Binding a MAGE domain-containing protein with a helical minibinder

A lysine stands beside a glutamate at the rim of a largely hydrophobic site on the target, a MAGE domain-containing protein from the TACK group. Against this site lies a 66-residue binder that makes contact through two helices. The structures and outcomes described here all come from computation, and no affinity has been measured.

Target sequence: MDYDEEIRVKMRKALQLLLLPKARAPGVKGWELKRTLGKDYKKVLDVLSSELEKIGLTVKVVNESGDITSSVQESDFDDARYYVIFKEPPSLRDATTSGMSVDDMAALTIALSYLASKHGKAPIKEIEKLLKEKLPNWKVEWNIRRFVRKGYLNRDGEMLSIGWRSLVEVDLKTLLTLLLSAPTKES

Starting binder: DDDDDDIEELIELLEMLQEEAEFVFDEYRDGRISPEEAEVYGEHYFIQFIVVVVLMELEREANAAQ

Predicted structure:
Amino acid sequence: MDYDEEIRVKMRKALQLLLLPKARAPGVKGWELKRTLGKDYKKVLDVLSSELEKIGLTVKVVNESGDITSSVQESDFDDARYYVIFKEPPSLRDATTSGMSVDDMAALTIALSYLASKHGKAPIKEIEKLLKEKLPNWKVEWNIRRFVRKGYLNRDGEMLSIGWRSLVEVDLKTLLTLLLSAPTKES
Amino acid sequence: DDDDDDIEELIELLEMLQEEAEFVFDEYRDGRISPEEAEVYGEHYFIQFIVVVVLMELEREANAAQ
Repeated sequence: MDYDEEIRVKMRKALQLLLLPKARAPGVKGWELKRTLGKDYKKVLDVLSSELEKIGLTVKVVNESGDITSSVQESDFDDARYYVIFKEPPSLRDATTSGMSVDDMAALTIALSYLASKHGKAPIKEIEKLLKEKLPNWKVEWNIRRFVRKGYLNRDGEMLSIGWRSLVEVDLKTLLTLLLSAPTKES
Repeated sequence: DDDDDDIEELIELLEMLQEEAEFVFDEYRDGRISPEEAEVYGEHYFIQFIVVVVLMELEREANAAQ
């Protein structure tokens, strides 16, 4: 039981490092994981990845050269960056199979992050302005219409808000349990 | 006021996520990262966005319960 509790505590810490953006760098360097989890952090990441895969997520590694792998040579572990992504997500695959390119997915994330920073809603003109810095006008209009149609955004007159589908692409209940439940070890 | 500071910190993280998503898009468009790298970074940011939004909702519910 002590081994299981220690591993659960370390998994939670790893997940918090990976998903809570406390630093301005989105991925986490192996050095940072090692400092928090100890030199056996790779074993913790293996267990974490197994738990995340039960909910359609996984840990991915990108080395300093930009090579993507599920495994990393031992000499490169500490310098690589670690990310949580979708393993093979049926819900996200629906988004990508409905014609979302990397551009479209980035545009959606930009729009959603802006909306959330404005307490969940903002004028459509503000979203259009942000996206037109990156995309041609016709593609901005197409993407916004498509995001609304698919449920990722809601439109109410001239206001956009976060749509229900954006919040259900991940098993939030299980993810929150992994992320937030029980630093009971600290009590 | 600590409760307002916690929400404001989460808003700052959302602004950072927006900036990082914009940066990854520029890097992908300009050919400085591969499509595979861009997918990894974009999916990670989207998942982080979901986490921050849920944390904001939990914080708002906790504040309302006081």

That lysine is the target's Lys134. Each variant below carries changes to the binder and is compared with the template, meaning the best design so far, which at first is the starting binder.

As long as E43F+L55F+M56K is included, the binder is predicted to fall far short of the template. In the template's second helix, Glu43 hydrogen-bonds to the backbone of target Phe86, Leu55 rests on target Leu180, and Met56 grazes target Ala116. A phenylalanine side chain cannot form such a bond, but the variant has no reliable modelled pose, so the cause stays open.

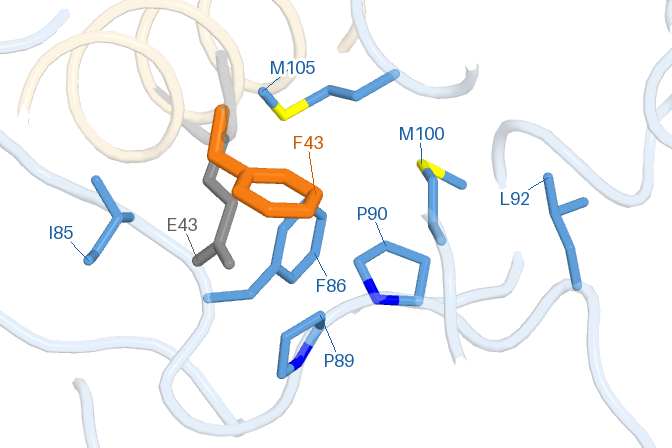
E43F near target Ile85, Phe86 and Met105, with the old side chain gray, the new one orange and target residues blue. Dashes in these pictures mark polar contacts in a single prediction; a bond that most other predictions lack is treated as absent in the text.

Following L13W+E22V+Q48L, the target is expected to be bound far more weakly. The template's Leu13 touches target Pro21, its Glu22 lies against target Ile110 and Lys134, and its Gln48 hydrogen-bonds to the backbone of target Leu18 and Leu19. Losing the two polar groups may matter, though again no dependable pose emerges.

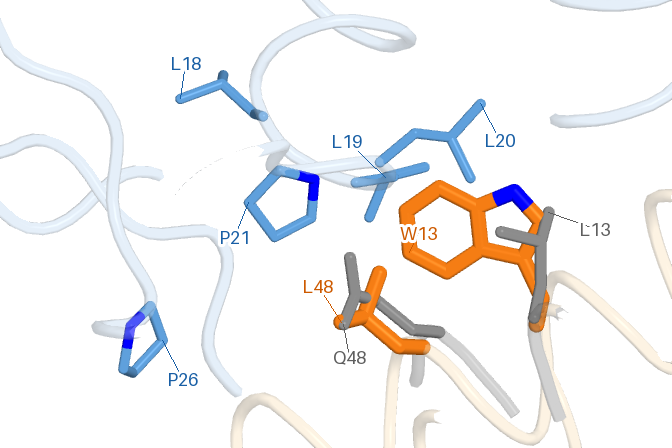
Q48L and L13W near target Leu18, Leu19 and Pro21.

With G42I in place, predicted binding is stronger. Gly42, in the binder's second helix, only brushes target Thr109, whereas isoleucine reaches target Met105 and Ala106. This single change probably fills a nonpolar gap that glycine, having no side chain, leaves open. The variant becomes the template.

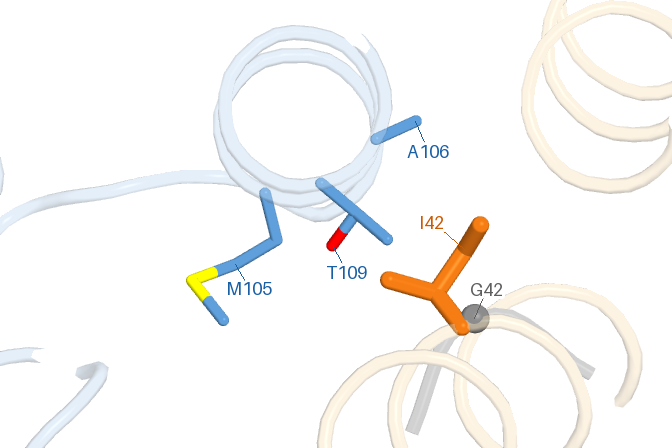
G42I with target Met105, Ala106 and Thr109.

Due to M16E+Y45F+Q48E, the modelled interaction is undermined. Binder position 16 loses its contact with target Arg24, while Phe45 meets target Pro26 just as tyrosine does. Glu48 still lies against target Leu19 but no longer bonds to its backbone. Replacing an amide that can donate hydrogen bonds with a charge in nonpolar surroundings is a plausible cost.

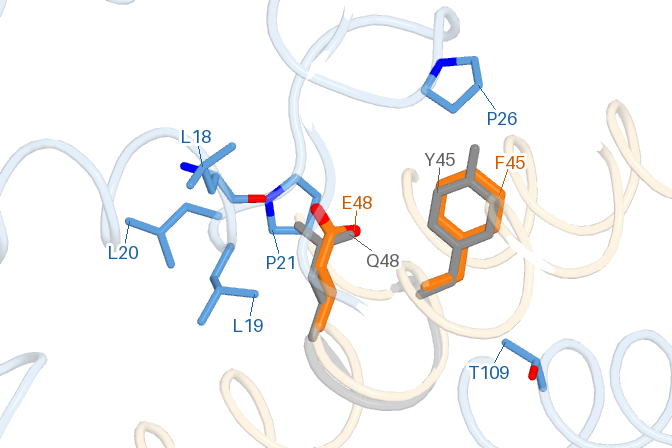
Q48E and Y45F near target Leu19, Pro21 and Pro26.

Swapping in M16K+H44V+V53W leaves predicted binding about the same. Binder Lys16 makes no lasting contact, and Val44 gives up the histidine's hydrogen bonds to the backbone of target Leu18 and Val84. Meanwhile Trp53 extends from target Leu167 to Ala116, His119, Gly120 and Ile162. Gains and losses may cancel, and the template is retained.

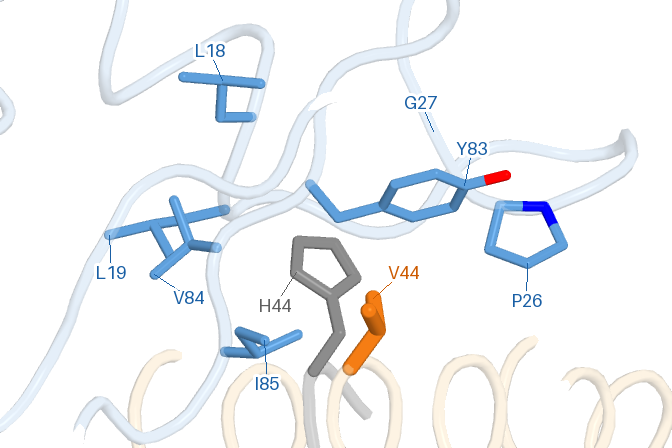
H44V near target Leu18, Tyr83 and Val84.

For V40I, the prediction is that binding stays flat. Binder Val40 already sits against target Ile68, Tyr83 and Ile85, and isoleucine adds Lys60 and Val62. Either branched side chain seems adequate, and the wider contact brings no clear benefit, so valine stays.

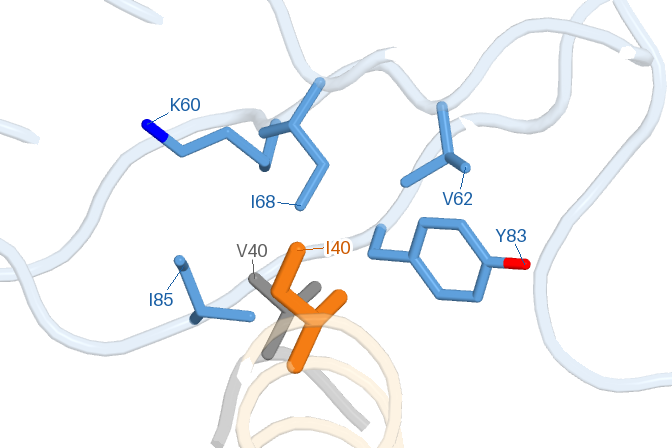
V40I with target Lys60, Val62, Ile68, Tyr83 and Ile85.

As long as I7L+V53R+L58Y is present, the binder is expected to underperform the template. Binder positions 7 and 58 have no persistent target contact before or after. Arg53 keeps the valine's contact with target Leu167 and adds Ile162, bringing a positive charge to two hydrocarbon side chains. Since the tryptophan variant is tolerated, charge is a likelier problem here than size.

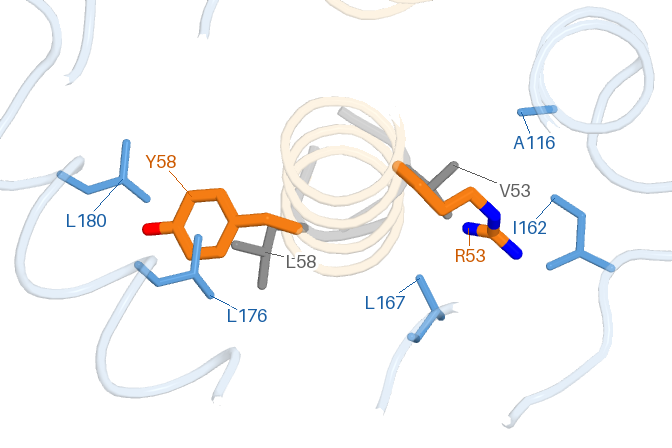
V53R and L58Y near target Ile162, Leu167, Leu176 and Leu180.

Following E39M+E43Q+V54A, the target is predicted to be bound better. Binder Glu39 hardly reaches target Val102, but methionine settles against both Val102 and Met105. Gln43 preserves the hydrogen bond to the backbone of target Phe86 and adds contact with Pro89, while Ala54 touches target Leu176 as well as Leu172. Removing two charges from a greasy surface may help, although the contributions cannot be separated. All three changes enter the template.

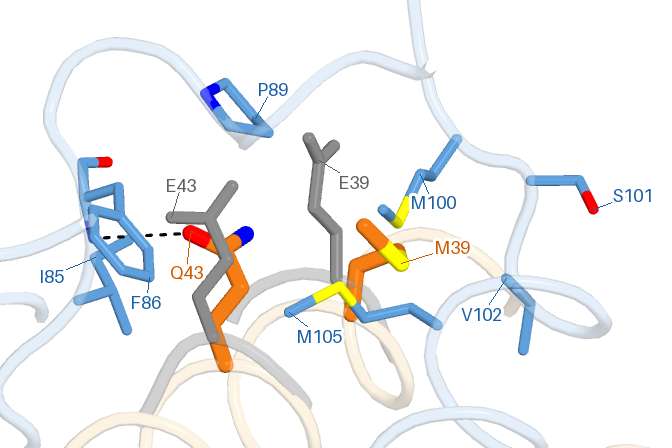
E43Q and E39M near target Phe86, Pro89, Val102 and Met105.

With M16E+F25D+H44Y in place, computed binding is weaker. Phe25, in the binder's first helix, spans target Val102, Asp103, Ala106, Lys134 and Leu135. Aspartate keeps only the packing against Ala106 and brings a like charge close to Asp103, which makes it a likely liability. Binder Glu16 also loses target Pro21 and Lys22, and Tyr44 bonds to the backbone of target Leu18 but no longer to Val84.

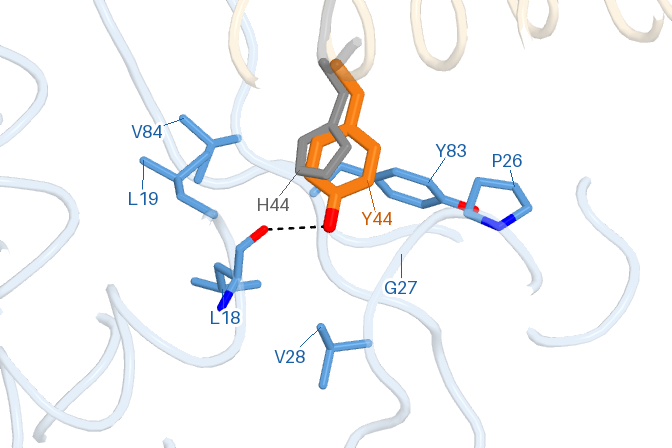
H44Y with target Leu18, Gly27, Tyr83 and Val84.

Due to E22F+D26F+Y45H, the predicted interaction is severely weakened. Binder Phe22 adds contact with target Leu130, and Phe26 still touches target Lys134, but the salt bridge from Asp26 is gone. His45 scarcely reaches target Pro26, on which the tyrosine rests. Stripping both acids from around the lysine plausibly costs more than aromatic packing returns.

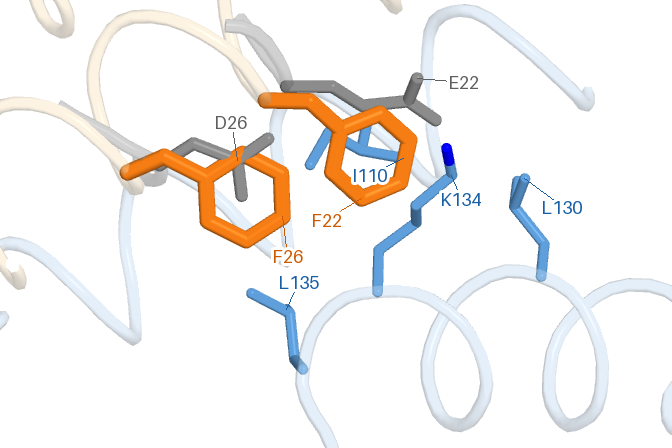
E22F and D26F with target Ile110, Leu130 and Lys134.

Swapping in E22K+V53L+L58F is expected to give a much weaker binder. Lys22 meets target Ile110 and Lys134 as the glutamate does, but now sets positive charge beside positive charge. Binder Leu53 trades target Leu167 for Ile162, and Phe58 has no stable contact. Repulsion is a reasonable suspect, though the contacts alone do not account for so large a drop.

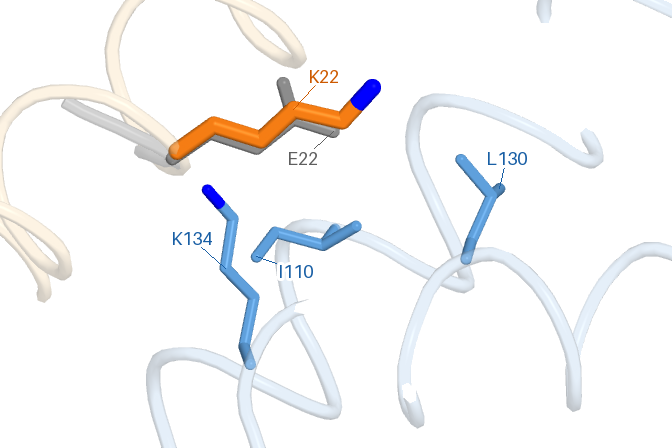
E22K with target Ile110, Leu130 and Lys134.

For Y41F, the predicted effect on binding is negligible. Both rings at this position in the binder's second helix lie against target Tyr83, suggesting that the hydroxyl contributes little. The template keeps its tyrosine.

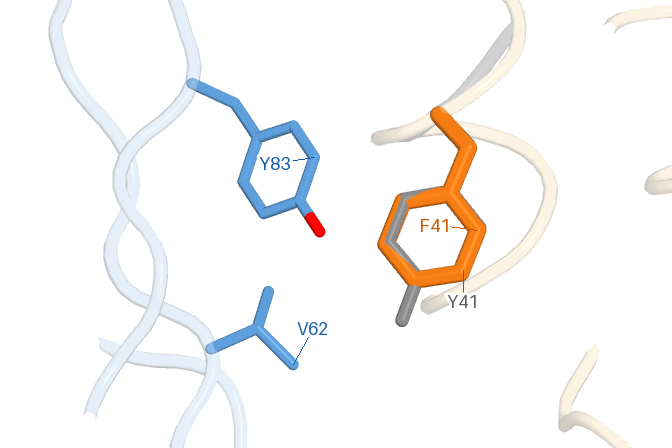
Y41F with target Val62 and Tyr83.

As long as R29W+P35F+L55Y is included, the binder is predicted to trail the template by a wide margin. Binder Arg29 hydrogen-bonds to the backbone of target Lys134, whereas tryptophan loses that residue and merely skims Asp103. Phe35 gains a hold on target Val102, and Tyr55 spreads from target Leu180 to Leu20 and Leu176. The lost bond may outweigh this packing, or the larger rings may fit poorly.

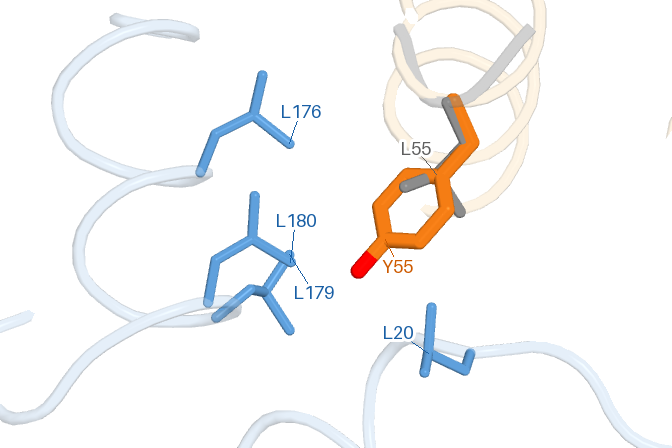
L55Y with target Leu20, Leu176 and Leu180.

Following L13M+Q18V+A21T, the target is expected to be held more tightly. All three changes lie in the binder's first helix. Met13 keeps the contact with target Pro21, Val18 adds target Ser113 to Tyr114, and Thr21 fits against target Ala106, Thr109 and Ile110, a stretch that alanine hardly touches. Compact branched side chains appear to suit this face of the target helix, though no change is tested alone. This variant becomes the template.

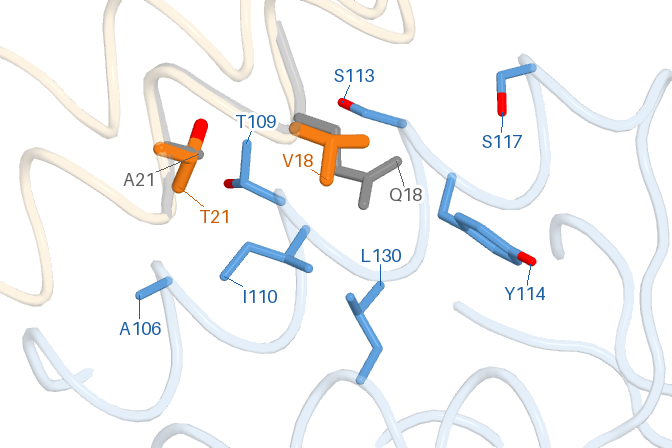
Q18V and A21T with target Ala106, Thr109, Ile110, Ser113 and Tyr114.

With E15V+Y41L+H44I in place, modelled binding is much weaker. Binder position 15 only grazes target Ser117 either way. Leu41 leaves target Val62 and Tyr83 for Pro26, and Ile44 forfeits the hydrogen bonds to the backbone of target Leu18 and Val84. The Val44 variant loses those bonds without a net penalty, so their loss may matter here in combination with the missing ring at 41.

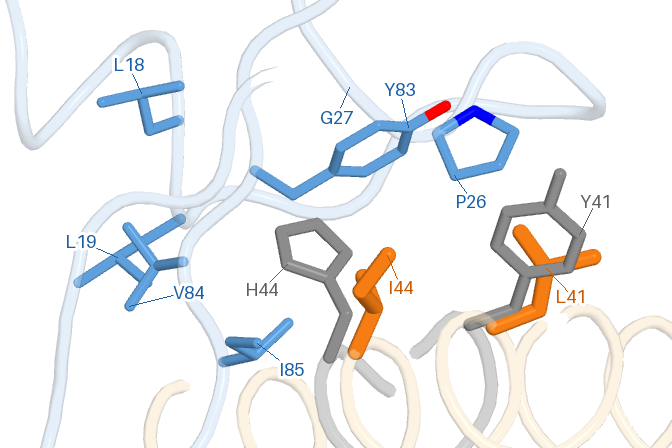
H44I and Y41L near target Leu18, Pro26, Tyr83 and Val84.

Due to E15Q+E22W+P35I, the interaction is predicted to suffer greatly. Binder Gln15 loses a marginal contact, Trp22 adds target Leu131 to Ile110 and Lys134, and Ile35 reaches target Leu92 and Val102. These gains do not explain the decline. Removing Glu22 even relieves a like-charge pairing with target Glu133, yet the acid may be worth more as a neighbor of Lys134. Losing the binder's proline could also play a part.

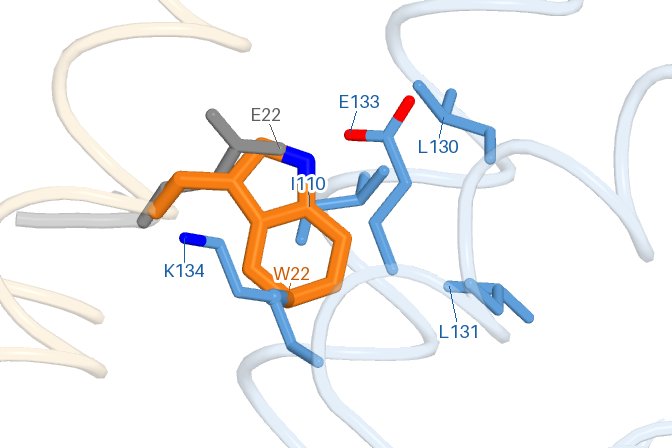
E22W with target Ile110, Leu131, Glu133 and Lys134.

Swapping in L14V+M39S+F49E leaves a far poorer binder in the prediction. Binder Phe49 occupies a patch formed by target Leu112, Ser113, Ala116, Ile162 and Leu167. Glutamate hydrogen-bonds to Ser113 but abandons the last three, probably a poor exchange in so nonpolar a setting. Ser39 also loses most of the methionine's packing, while Val14 keeps target Ala116 and Ser117 and adds Ser113.

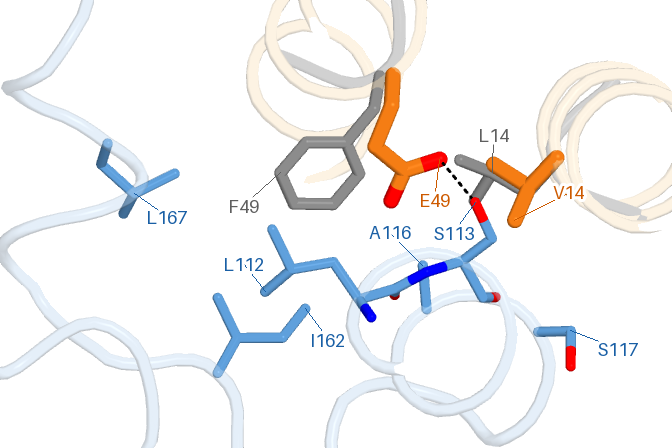
F49E and L14V with target Leu112, Ser113, Ala116, Ile162 and Leu167.

For E20L, the prediction is essentially unchanged binding. Binder Glu20 lightly touches target Arg24 and Pro26, and leucine rests against Arg24. This loop contact seems indifferent to the choice, and the change is not kept.

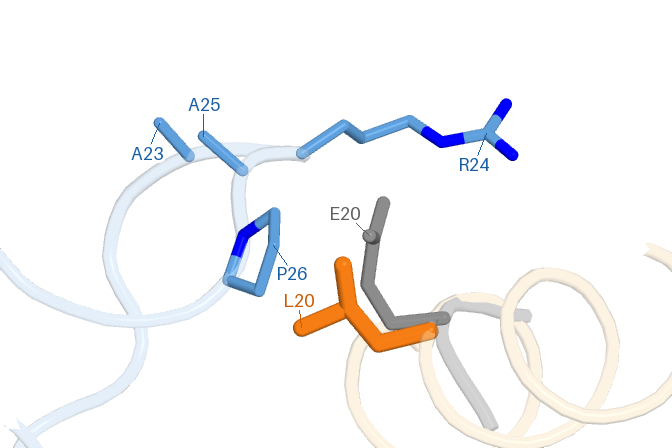
E20L near target Arg24 and Pro26.

The best design therefore carries L13M+Q18V+A21T+E39M+G42I+E43Q+V54A. It is predicted to bind far better than the starting binder, and its interface is modelled with confidence.

Final binder: DDDDDDIEELIEMLEMLVEETEFVFDEYRDGRISPEEAMVYIQHYFIQFIVVVALMELEREANAAQ

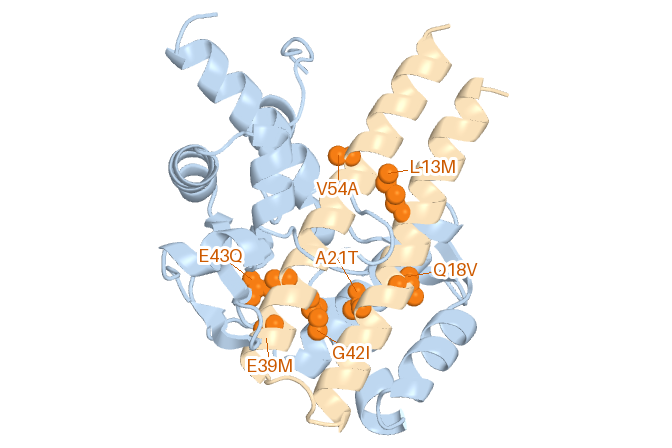
The final complex, with the target pale blue, the binder pale orange and side chains that differ from the start shown as orange spheres.

The predictions favor a binder that covers this target's nonpolar surface closely. The clearest case is isoleucine at binder position 42, against target Met105 and Ala106. Methionine at 39, glutamine at 43 and alanine at 54 are favored as a group, as are methionine at 13, valine at 18 and threonine at 21. Binder Phe25 and Phe49 cover broad patches and are best kept aromatic. Phe46, Ile47 and Ile50 also line the binder's hydrophobic face, though they are never varied.

The favored designs keep polar partners as well: binder Glu22, Asp26 and Arg29 around target Lys134, and Gln43, His44 and Gln48 bonding to the target backbone, with some latitude at 44. Binder positions 20, 40 and 41 accept leucine, isoleucine and phenylalanine, respectively, without clear gain. The predictions discourage charges at binder positions 25, 48, 49 and 53, and bulky or positive replacements for the acids near target Lys134, although these warnings all rest on variants with several changes.